Client: What is the target, and where does the binder sit?

Consultant: The target is egalitarian protein homolog isoform X5 from the mussel Mytilus californianus, possibly just one domain of it. The site is a stretch of strands with neighboring loops and a little helix, mixing hydrophobic and charged side chains. The structures and binding effects we discuss may be plausible, but all are computed rather than measured.

Client: Here is the target sequence: MAAKYDGAGEQNKQTKNYILISSNEEAKELFKRIDTNKHNIATLGLDVEAVELGSSWKGVVSIVQIKIQDKPPYLIDIYGSKIDLKATLFNDIMKSEEIEKVIHDPRNDSSMLYETYKTEMRNVFDTQVDRNF

And here is the starting design, a 73-residue minibinder: MKKKKKKSKKNKDVKEEIRNWFYKPNYALEFLEDYLKIHPGDTEHAEKIFKYFANRGFFTEEEKEKIKKLLKR

Here is the predicted structure of the unmutated complex.
């Protein structure tokens, strides 16, 4: 069970500070589980790491991180493991009003996801806007 | 002050946890080490990830030196 924790493959979850997603099968399973449990999850953190290739190119999505309460963050190795989020339920989760996406300054992440995956995001909470409450 | 929207106490706790997660980088070194084990020939992209994380302040100076040795051989 713990050794198959979303394909991280490790039973020692207390010794890892994150969960690695390094295959399309693992990514499909992650988003299927999120979709199945979306009413209980209700809120997730999203962070997109894009890196530029060369001096004249647009950024390339390298890593997508998902944070769910009481779990280590998931790091999805998009570039290295050649993961295609379009083949998962990722876009459905991002579009779902049932799950709030918490993002720190979402404009760049939203733009990159739309250009890469045609992702439409709904129910977004920008942590910078509510910082002073 | 406005507590519009039907936010529960549970929802406030989760947002605090997510906010804290965004600022805490205790897995960045661990990830880069794992990345190089899985993709040993992809040092160019690993270096881009390193620079991205370093620019966000995720590494101590000791960690930066360790990673530079890993990327250089």
């Amino acid at each position: 069970m713990a050794a198959k924790y979303d394909g991280a493959g490790e039973q020692n979850k207390q010794t890892k500070n994150y969960i690695l997603i390094s295959s399309n099968e693992e990514a499909k399973e992650l988003f299927k589980r999120i979709d199945t449990n979306k009413h209980n999850i209700a809120t997730l953190g999203l962070d997109v790491e894009a890196v530029e290739l060369g001096s004249s190119w647009k950024g390339v999505v390298s890593i997508v991180q998902i944070k769910i309460q009481d779990k280590p963050p998931y790091l999805i190795d998009i570039y290295g493991s050649k993961i295609d989020l379009k083949a998962t339920l990722f876009n459905d989760i991002m579009k779902s009003e049932e799950i709030e996406k918490v993002i720190h300054d979402p404009r760049n992440d939203s733009s990159m996801l739309y250009e890469t995956y045609k992702t439409e995001m709904r129910n977004v909470f920008d942590t910078q806007v509510d910082r002073n409450f | 002050m406005k507590k519009k929207k039907k936010k529960s106490k549970k929802n406030k706790d989760v947002k605090e946890e997510i906010r804290n997660w965004f600022y805490k980088p205790n897995y960045a070194l661990e990830f880069l080490e794992d990345y190089l084990k899985i993709h040993p020939g992809d040092t160019e992209h690993a270096e881009k990830i390193f620079k991205y994380f370093a620019n966000r302040g995720f590494f101590t100076e000791e960690e930066k030196e360790k990673i530079k040795k890993l990327l250089k051989r």

The first step is Trp21Asp, in the binder's first helix. What happens?

Consultant: Computed binding is about the same, so the starting design remains the current lead. Trp21 lies against target Gly45, Leu46, Asp47, Gln65, Lys67 and Pro73. Aspartate trades that packing for a salt bridge to Lys67, which may offset the loss.

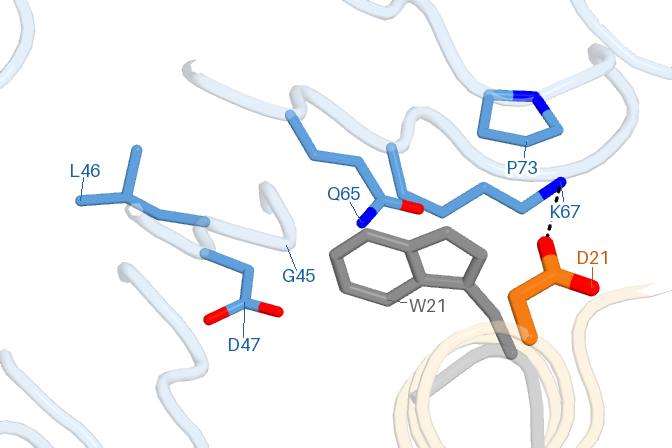
Trp21Asp is shown with the old side chain in gray, the new one in orange, and target residues, including Gln65, Lys67 and Pro73, in blue. These views use one predicted model apiece and draw its polar contacts as dashes; the text goes by what most predictions agree on, which may be fewer bonds.

Client: What about Val14Thr with Arg19Glu, both in that helix?

Consultant: Predicted affinity hardly moves, and neither is kept. Threonine, similar in shape to valine, still rests on target Thr43 and Gln69 and adds a hydrogen bond to Gln69. Glu19 reaches target Thr127, whereas Arg19 has no stable partner.

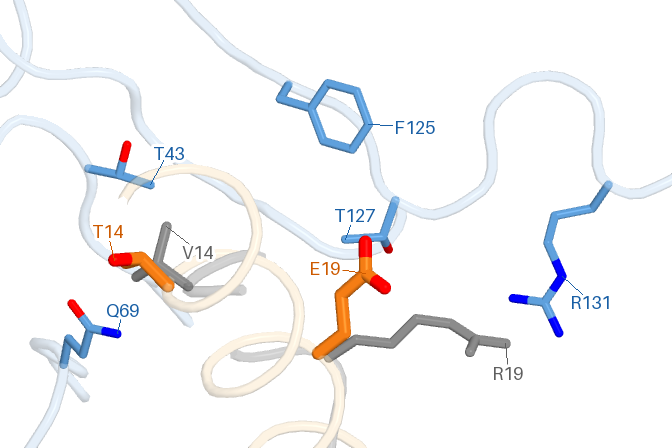
Val14Thr and Arg19Glu appear with target Thr43, Gln69 and Thr127.

Client: And Ile38Thr, in the second helix?

Consultant: That is a large predicted loss. Ile38 only grazes target Leu20 and Ser22, and threonine makes no lasting contact. However, binder Tyr35 and His39 both let go of target Asp77, so isoleucine may help hold its neighbors in place.

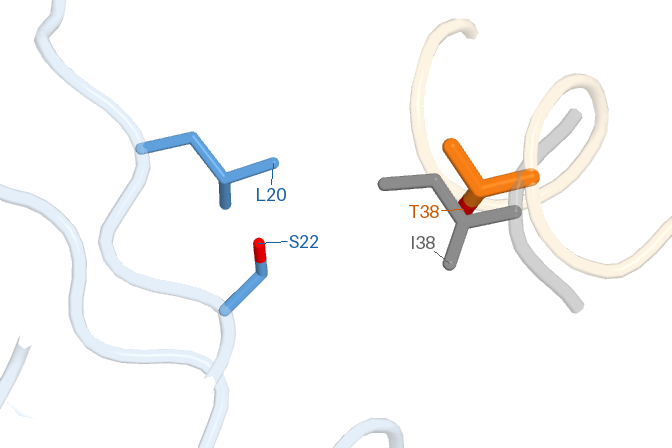
Ile38Thr is drawn beside target Leu20 and Ser22.

Client: How does Lys7Tyr in the first helix fare with Asp34Trp in the second?

Consultant: The pair is predicted to destabilize the complex. Asp34 forms a salt bridge with target Lys16 and a hydrogen bond with Tyr18; tryptophan gives up both to lie against target Leu20, Ser22 and Asp77. Position 7 goes from no regular contact to brushing target Phe133. The lost polar bonds are a possible cause, though this step cannot separate the mutations.

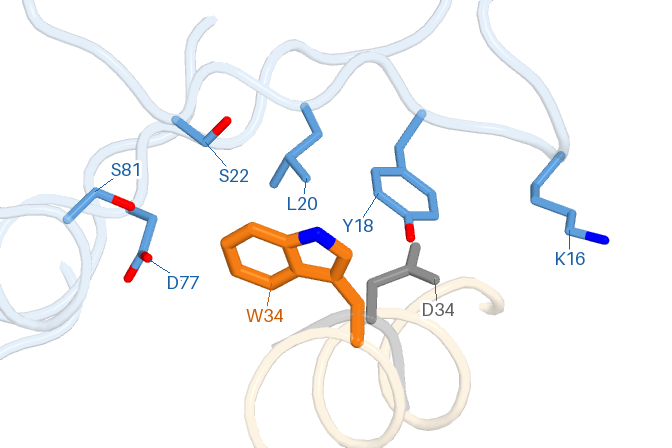
Asp34Trp is shown among target Lys16, Tyr18, Leu20, Ser22 and Asp77.

Client: What does Asp34Gln do alone?

Consultant: Computed binding goes down. Glutamine keeps the hydrogen bond to target Tyr18 and touches Leu20, but being neutral, it cannot form the salt bridge to target Lys16. Both replacements lose that bridge, which suggests the negative charge matters.

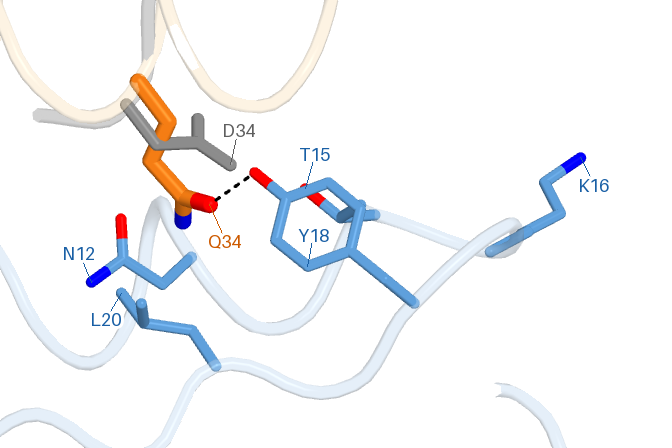
Asp34Gln appears with target Lys16, Tyr18 and Leu20.

Client: Next is Glu17Asp in the first helix, with Lys48Tyr in the third.

Consultant: This design is predicted to bind more weakly. The shorter Asp17 retains the salt bridge to target Lys67 but loses glutamate's packing against Lys67 and Gln69. Tyr48 stays on target Val51 and exchanges lysine's Leu53 contact for packing and a backbone hydrogen bond at target Glu52. Lost packing at either position could be responsible.

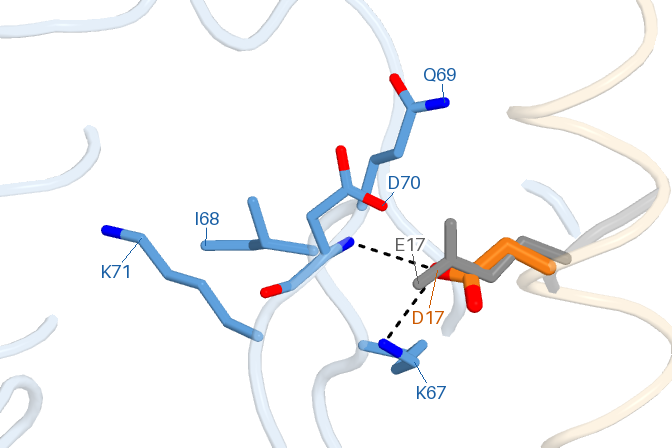
Glu17Asp is drawn near target Lys67, Gln69 and Asp70.

Client: And Met1Phe at the binder's tip, with Phe31Lys in the second helix?

Consultant: Expected affinity is essentially unchanged, so neither carries forward. Position 1 stays clear of the target. Phe31 nestles among target Tyr18, Leu20, Ile63 and Leu75. Lysine keeps Tyr18 and Leu75, and adds a salt bridge to target Glu49 and a hydrogen bond to Gln65, perhaps compensating for the missing ring.

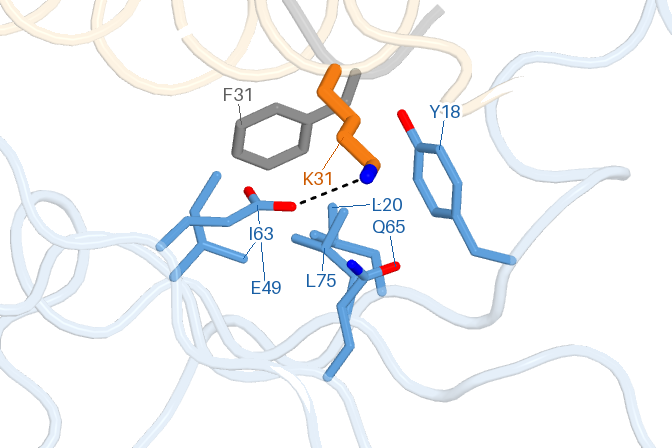
Phe31Lys is shown with target Tyr18, Leu20, Glu49, Ile63, Gln65 and Leu75.

Client: What comes of Val14Ser together with His45Trp, in the third helix?

Consultant: They are expected to reduce affinity sharply. Serine keeps target Gln69 but loses Thr43. His45 hydrogen-bonds to target Ser62 and leans on Tyr79; tryptophan drops that bond while spreading onto target Val51 and Leu53. Binder His39 also loses its hydrogen bonds to target Asp77 and Gly80. The bulky ring may disturb this corner, but its effect is not isolated.

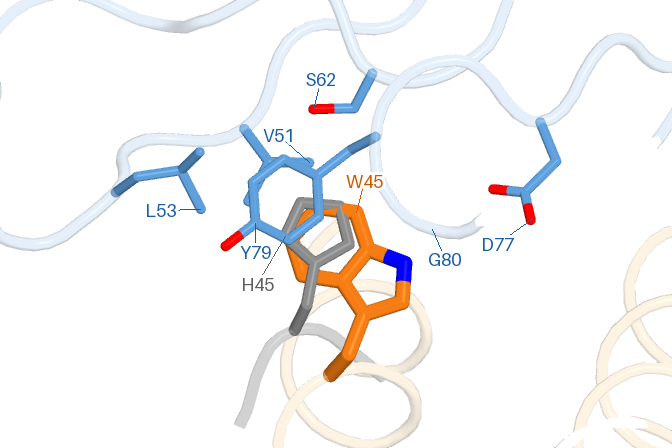
His45Trp appears among target Val51, Leu53, Ser62 and Tyr79.

Client: How about Tyr35Leu in the second helix and Tyr52Phe in the third?

Consultant: The result is a predicted loss. Leu35 keeps tyrosine's contact with target Asp77 but no longer reaches Gly80, while Phe52 sits against target Glu49 as before. Binder Glu30 also loses a hydrogen bond to target Asn17, and binder Lys48 leaves target Leu53. Either mutation could contribute.

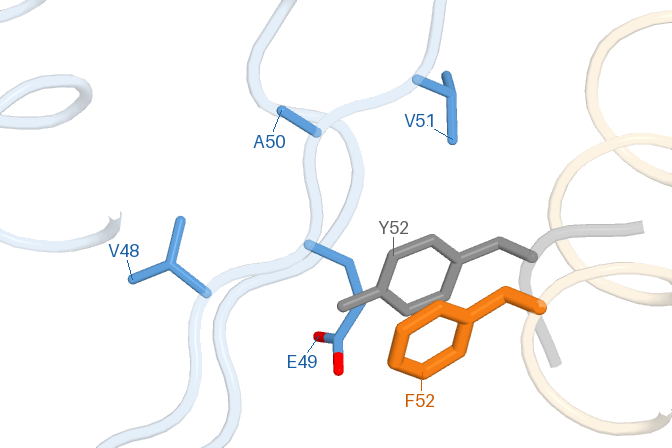
Tyr52Phe is drawn beside target Val48, Glu49, Ala50 and Val51.

Client: What does Trp21Gln give?

Consultant: There is no clear predicted change, and the starting design is still the current lead. Of tryptophan's target partners, glutamine keeps only Lys67 and Pro73. As with aspartate, the broad footprint seems more dispensable than it looks.

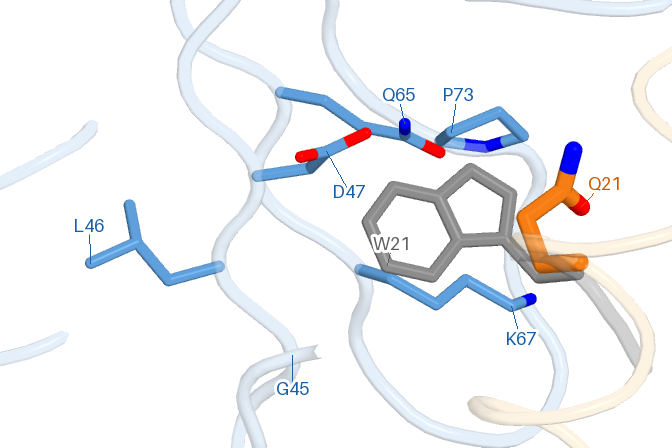
Trp21Gln is shown with target Gly45, Gln65, Lys67 and Pro73.

Client: And Phe53Leu, in the third helix?

Consultant: Computed binding holds roughly level, and the mutation is not adopted. Phenylalanine rests on target Ile63, whereas leucine merely skims target Glu49. That ring contact apparently contributes little.

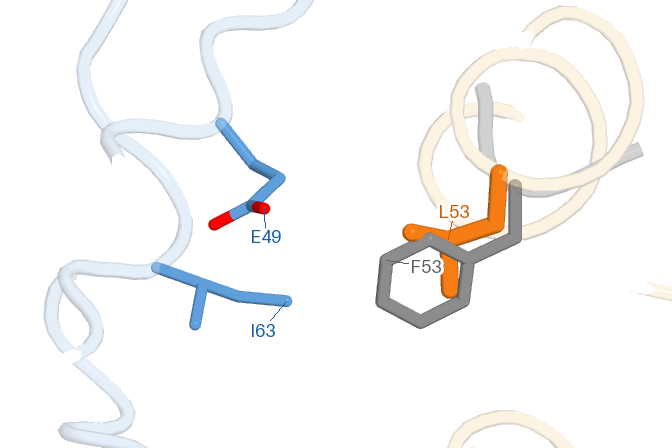
Phe53Leu appears with target Glu49 and Ile63.

Client: What about Phe22Tyr, in the first helix?

Consultant: It is predicted to stabilize the complex, and this design becomes the current lead. Both rings lie against target Asp47 and His104, and binder Trp21 now hydrogen-bonds to target Gln65. A hydroxyl may suit these polar surroundings, but it shows no bond of its own to the target, so the contacts explain little of the gain.

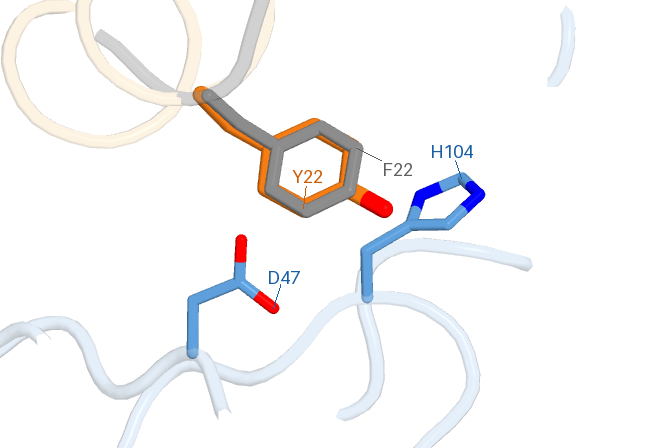
Phe22Tyr is drawn with target Asp47 and His104.

Client: On that lead, what do Trp21Asp and Ile38Arg do together?

Consultant: Computed binding goes down steeply. Asp21 loses tryptophan's packing and hydrogen bond, and this time only grazes target Lys67 and Pro73. Arg38 presses closer to target Leu20 than isoleucine and forms a salt bridge with Asp77, while binder Asp34 loses its bond to target Tyr18. Earlier steps cast suspicion on replacing Ile38, but Trp21Asp may cost more in this background.

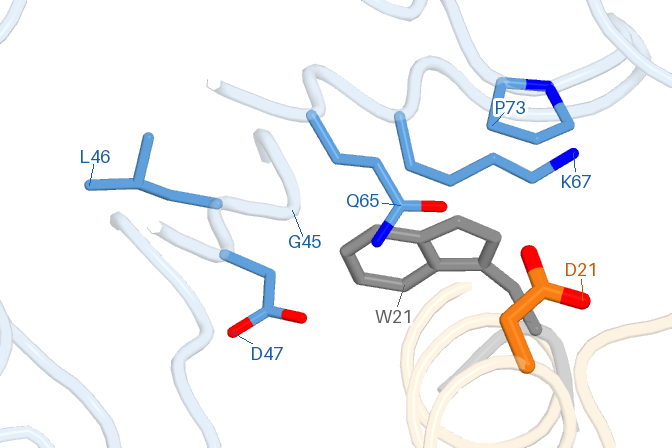
Trp21Asp is shown near target Gln65, Lys67 and Pro73.

Client: And Tyr22Leu?

Consultant: Leucine is expected to reduce affinity, so tyrosine stays. The contact with target His104 survives, but the one with Asp47 goes. So do binder Trp21's bond to target Gln65 and binder Arg56's salt bridge to target Glu49. An aromatic ring probably spans this spot better.

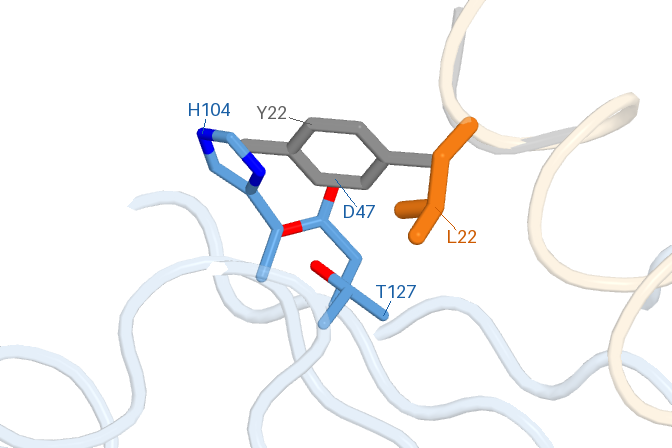
Tyr22Leu appears with target Asp47, His104 and Thr127.

Client: How does Lys37Tyr, in the second helix, turn out?

Consultant: It is predicted to be about neutral and is left behind. Neither side chain engages the target consistently.

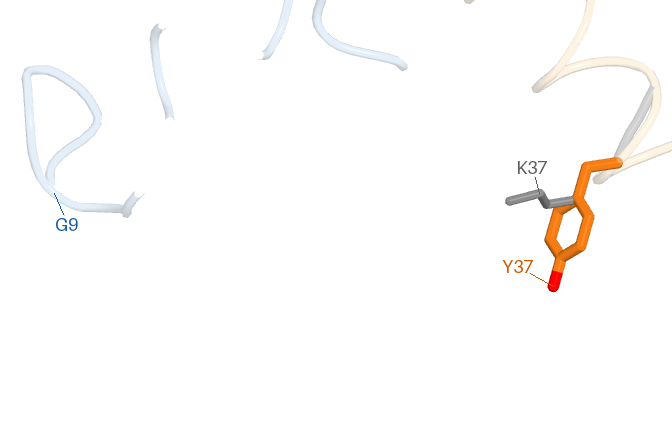
Lys37Tyr is drawn with target Gly9.

Client: What about Arg19His with Tyr52Lys?

Consultant: This design is predicted to bind more tightly and becomes the current lead. In the preceding lead, Arg19 forms a salt bridge with target Asp130 and touches Phe133; histidine just brushes target His104. Lys52 keeps tyrosine's contact with target Glu49, adds Val51, and shifts a hydrogen bond from the backbone of target Val48 to that of Ala50. A flexible, positive side chain may suit this acidic stretch, but neither mutation can take the credit alone.

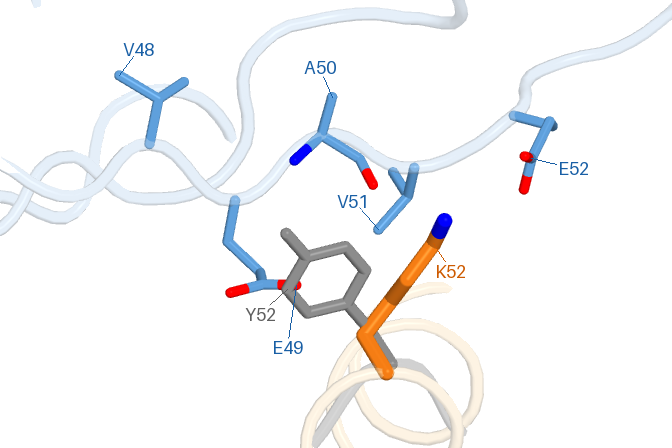
Tyr52Lys is shown beside target Val48, Glu49, Ala50, Val51 and Glu52.

Client: And Lys15Arg in the first helix, with Arg56Lys in the third?

Consultant: Together they bring a predicted loss and are not kept. Arg15 preserves the salt bridge to target Glu100 and the contact with Phe125, but loses Val102. Lys56, like arginine, pairs with target Asp47 and Glu49. With the charges unchanged, side-chain shape presumably matters at one or both positions.

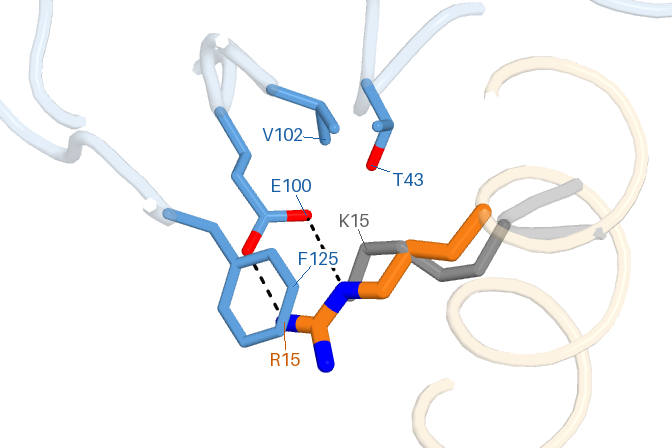
Lys15Arg appears with target Glu100, Val102 and Phe125.

Client: Which design comes out best overall?

Consultant: The one carrying Arg19His, Phe22Tyr and Tyr52Lys, a large predicted gain over the start. Its sequence is: MKKKKKKSKKNKDVKEEIHNWYYKPNYALEFLEDYLKIHPGDTEHAEKIFKKFANRGFFTEEEKEKIKKLLKR

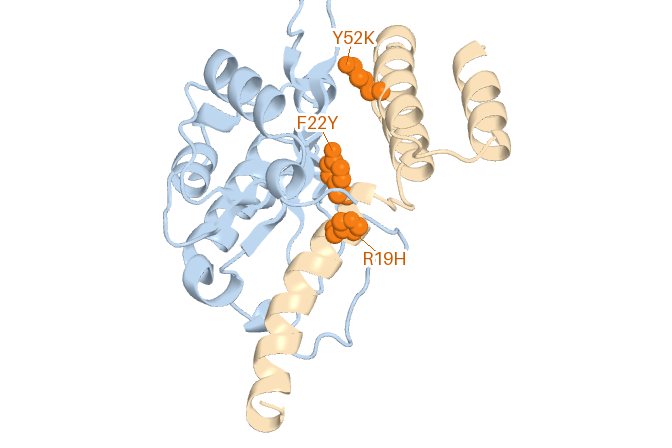
The whole final complex shows the target in pale blue, the binder in pale orange, and the side chains from Arg19His, Phe22Tyr and Tyr52Lys as orange spheres.

Client: So what does this target want from a binder?

Consultant: The predictions favor hydrophobic packing surrounded by well-placed charges. In the confidently modelled final interface, binder Ile18, Tyr27, Phe31 and Ile49 cover the target's strands, although only position 31 is varied here. Salt bridges join binder Lys15 to target Glu100, binder Glu17 to target Lys67, binder Asp34 to target Lys16, and binder Arg56 to target Asp47 and Glu49.

On the binder, single mutations support tyrosine at 22, a negative charge at 34 and isoleucine at 38. His19 and Lys52 are favored as a pair. Positions 21, 31, 37 and 53 tolerate some substitution without predicted benefit.

The predictions argue against leucine at 22, neutral residues at 34 and polar ones at 38. Paired steps also suggest caution about bulk at 45 and about swapping residues of like charge. Above all, they favor preserving the corner where binder Tyr35 and His39 meet target Asp77 and Gly80, since every large predicted loss involves a change in or beside it.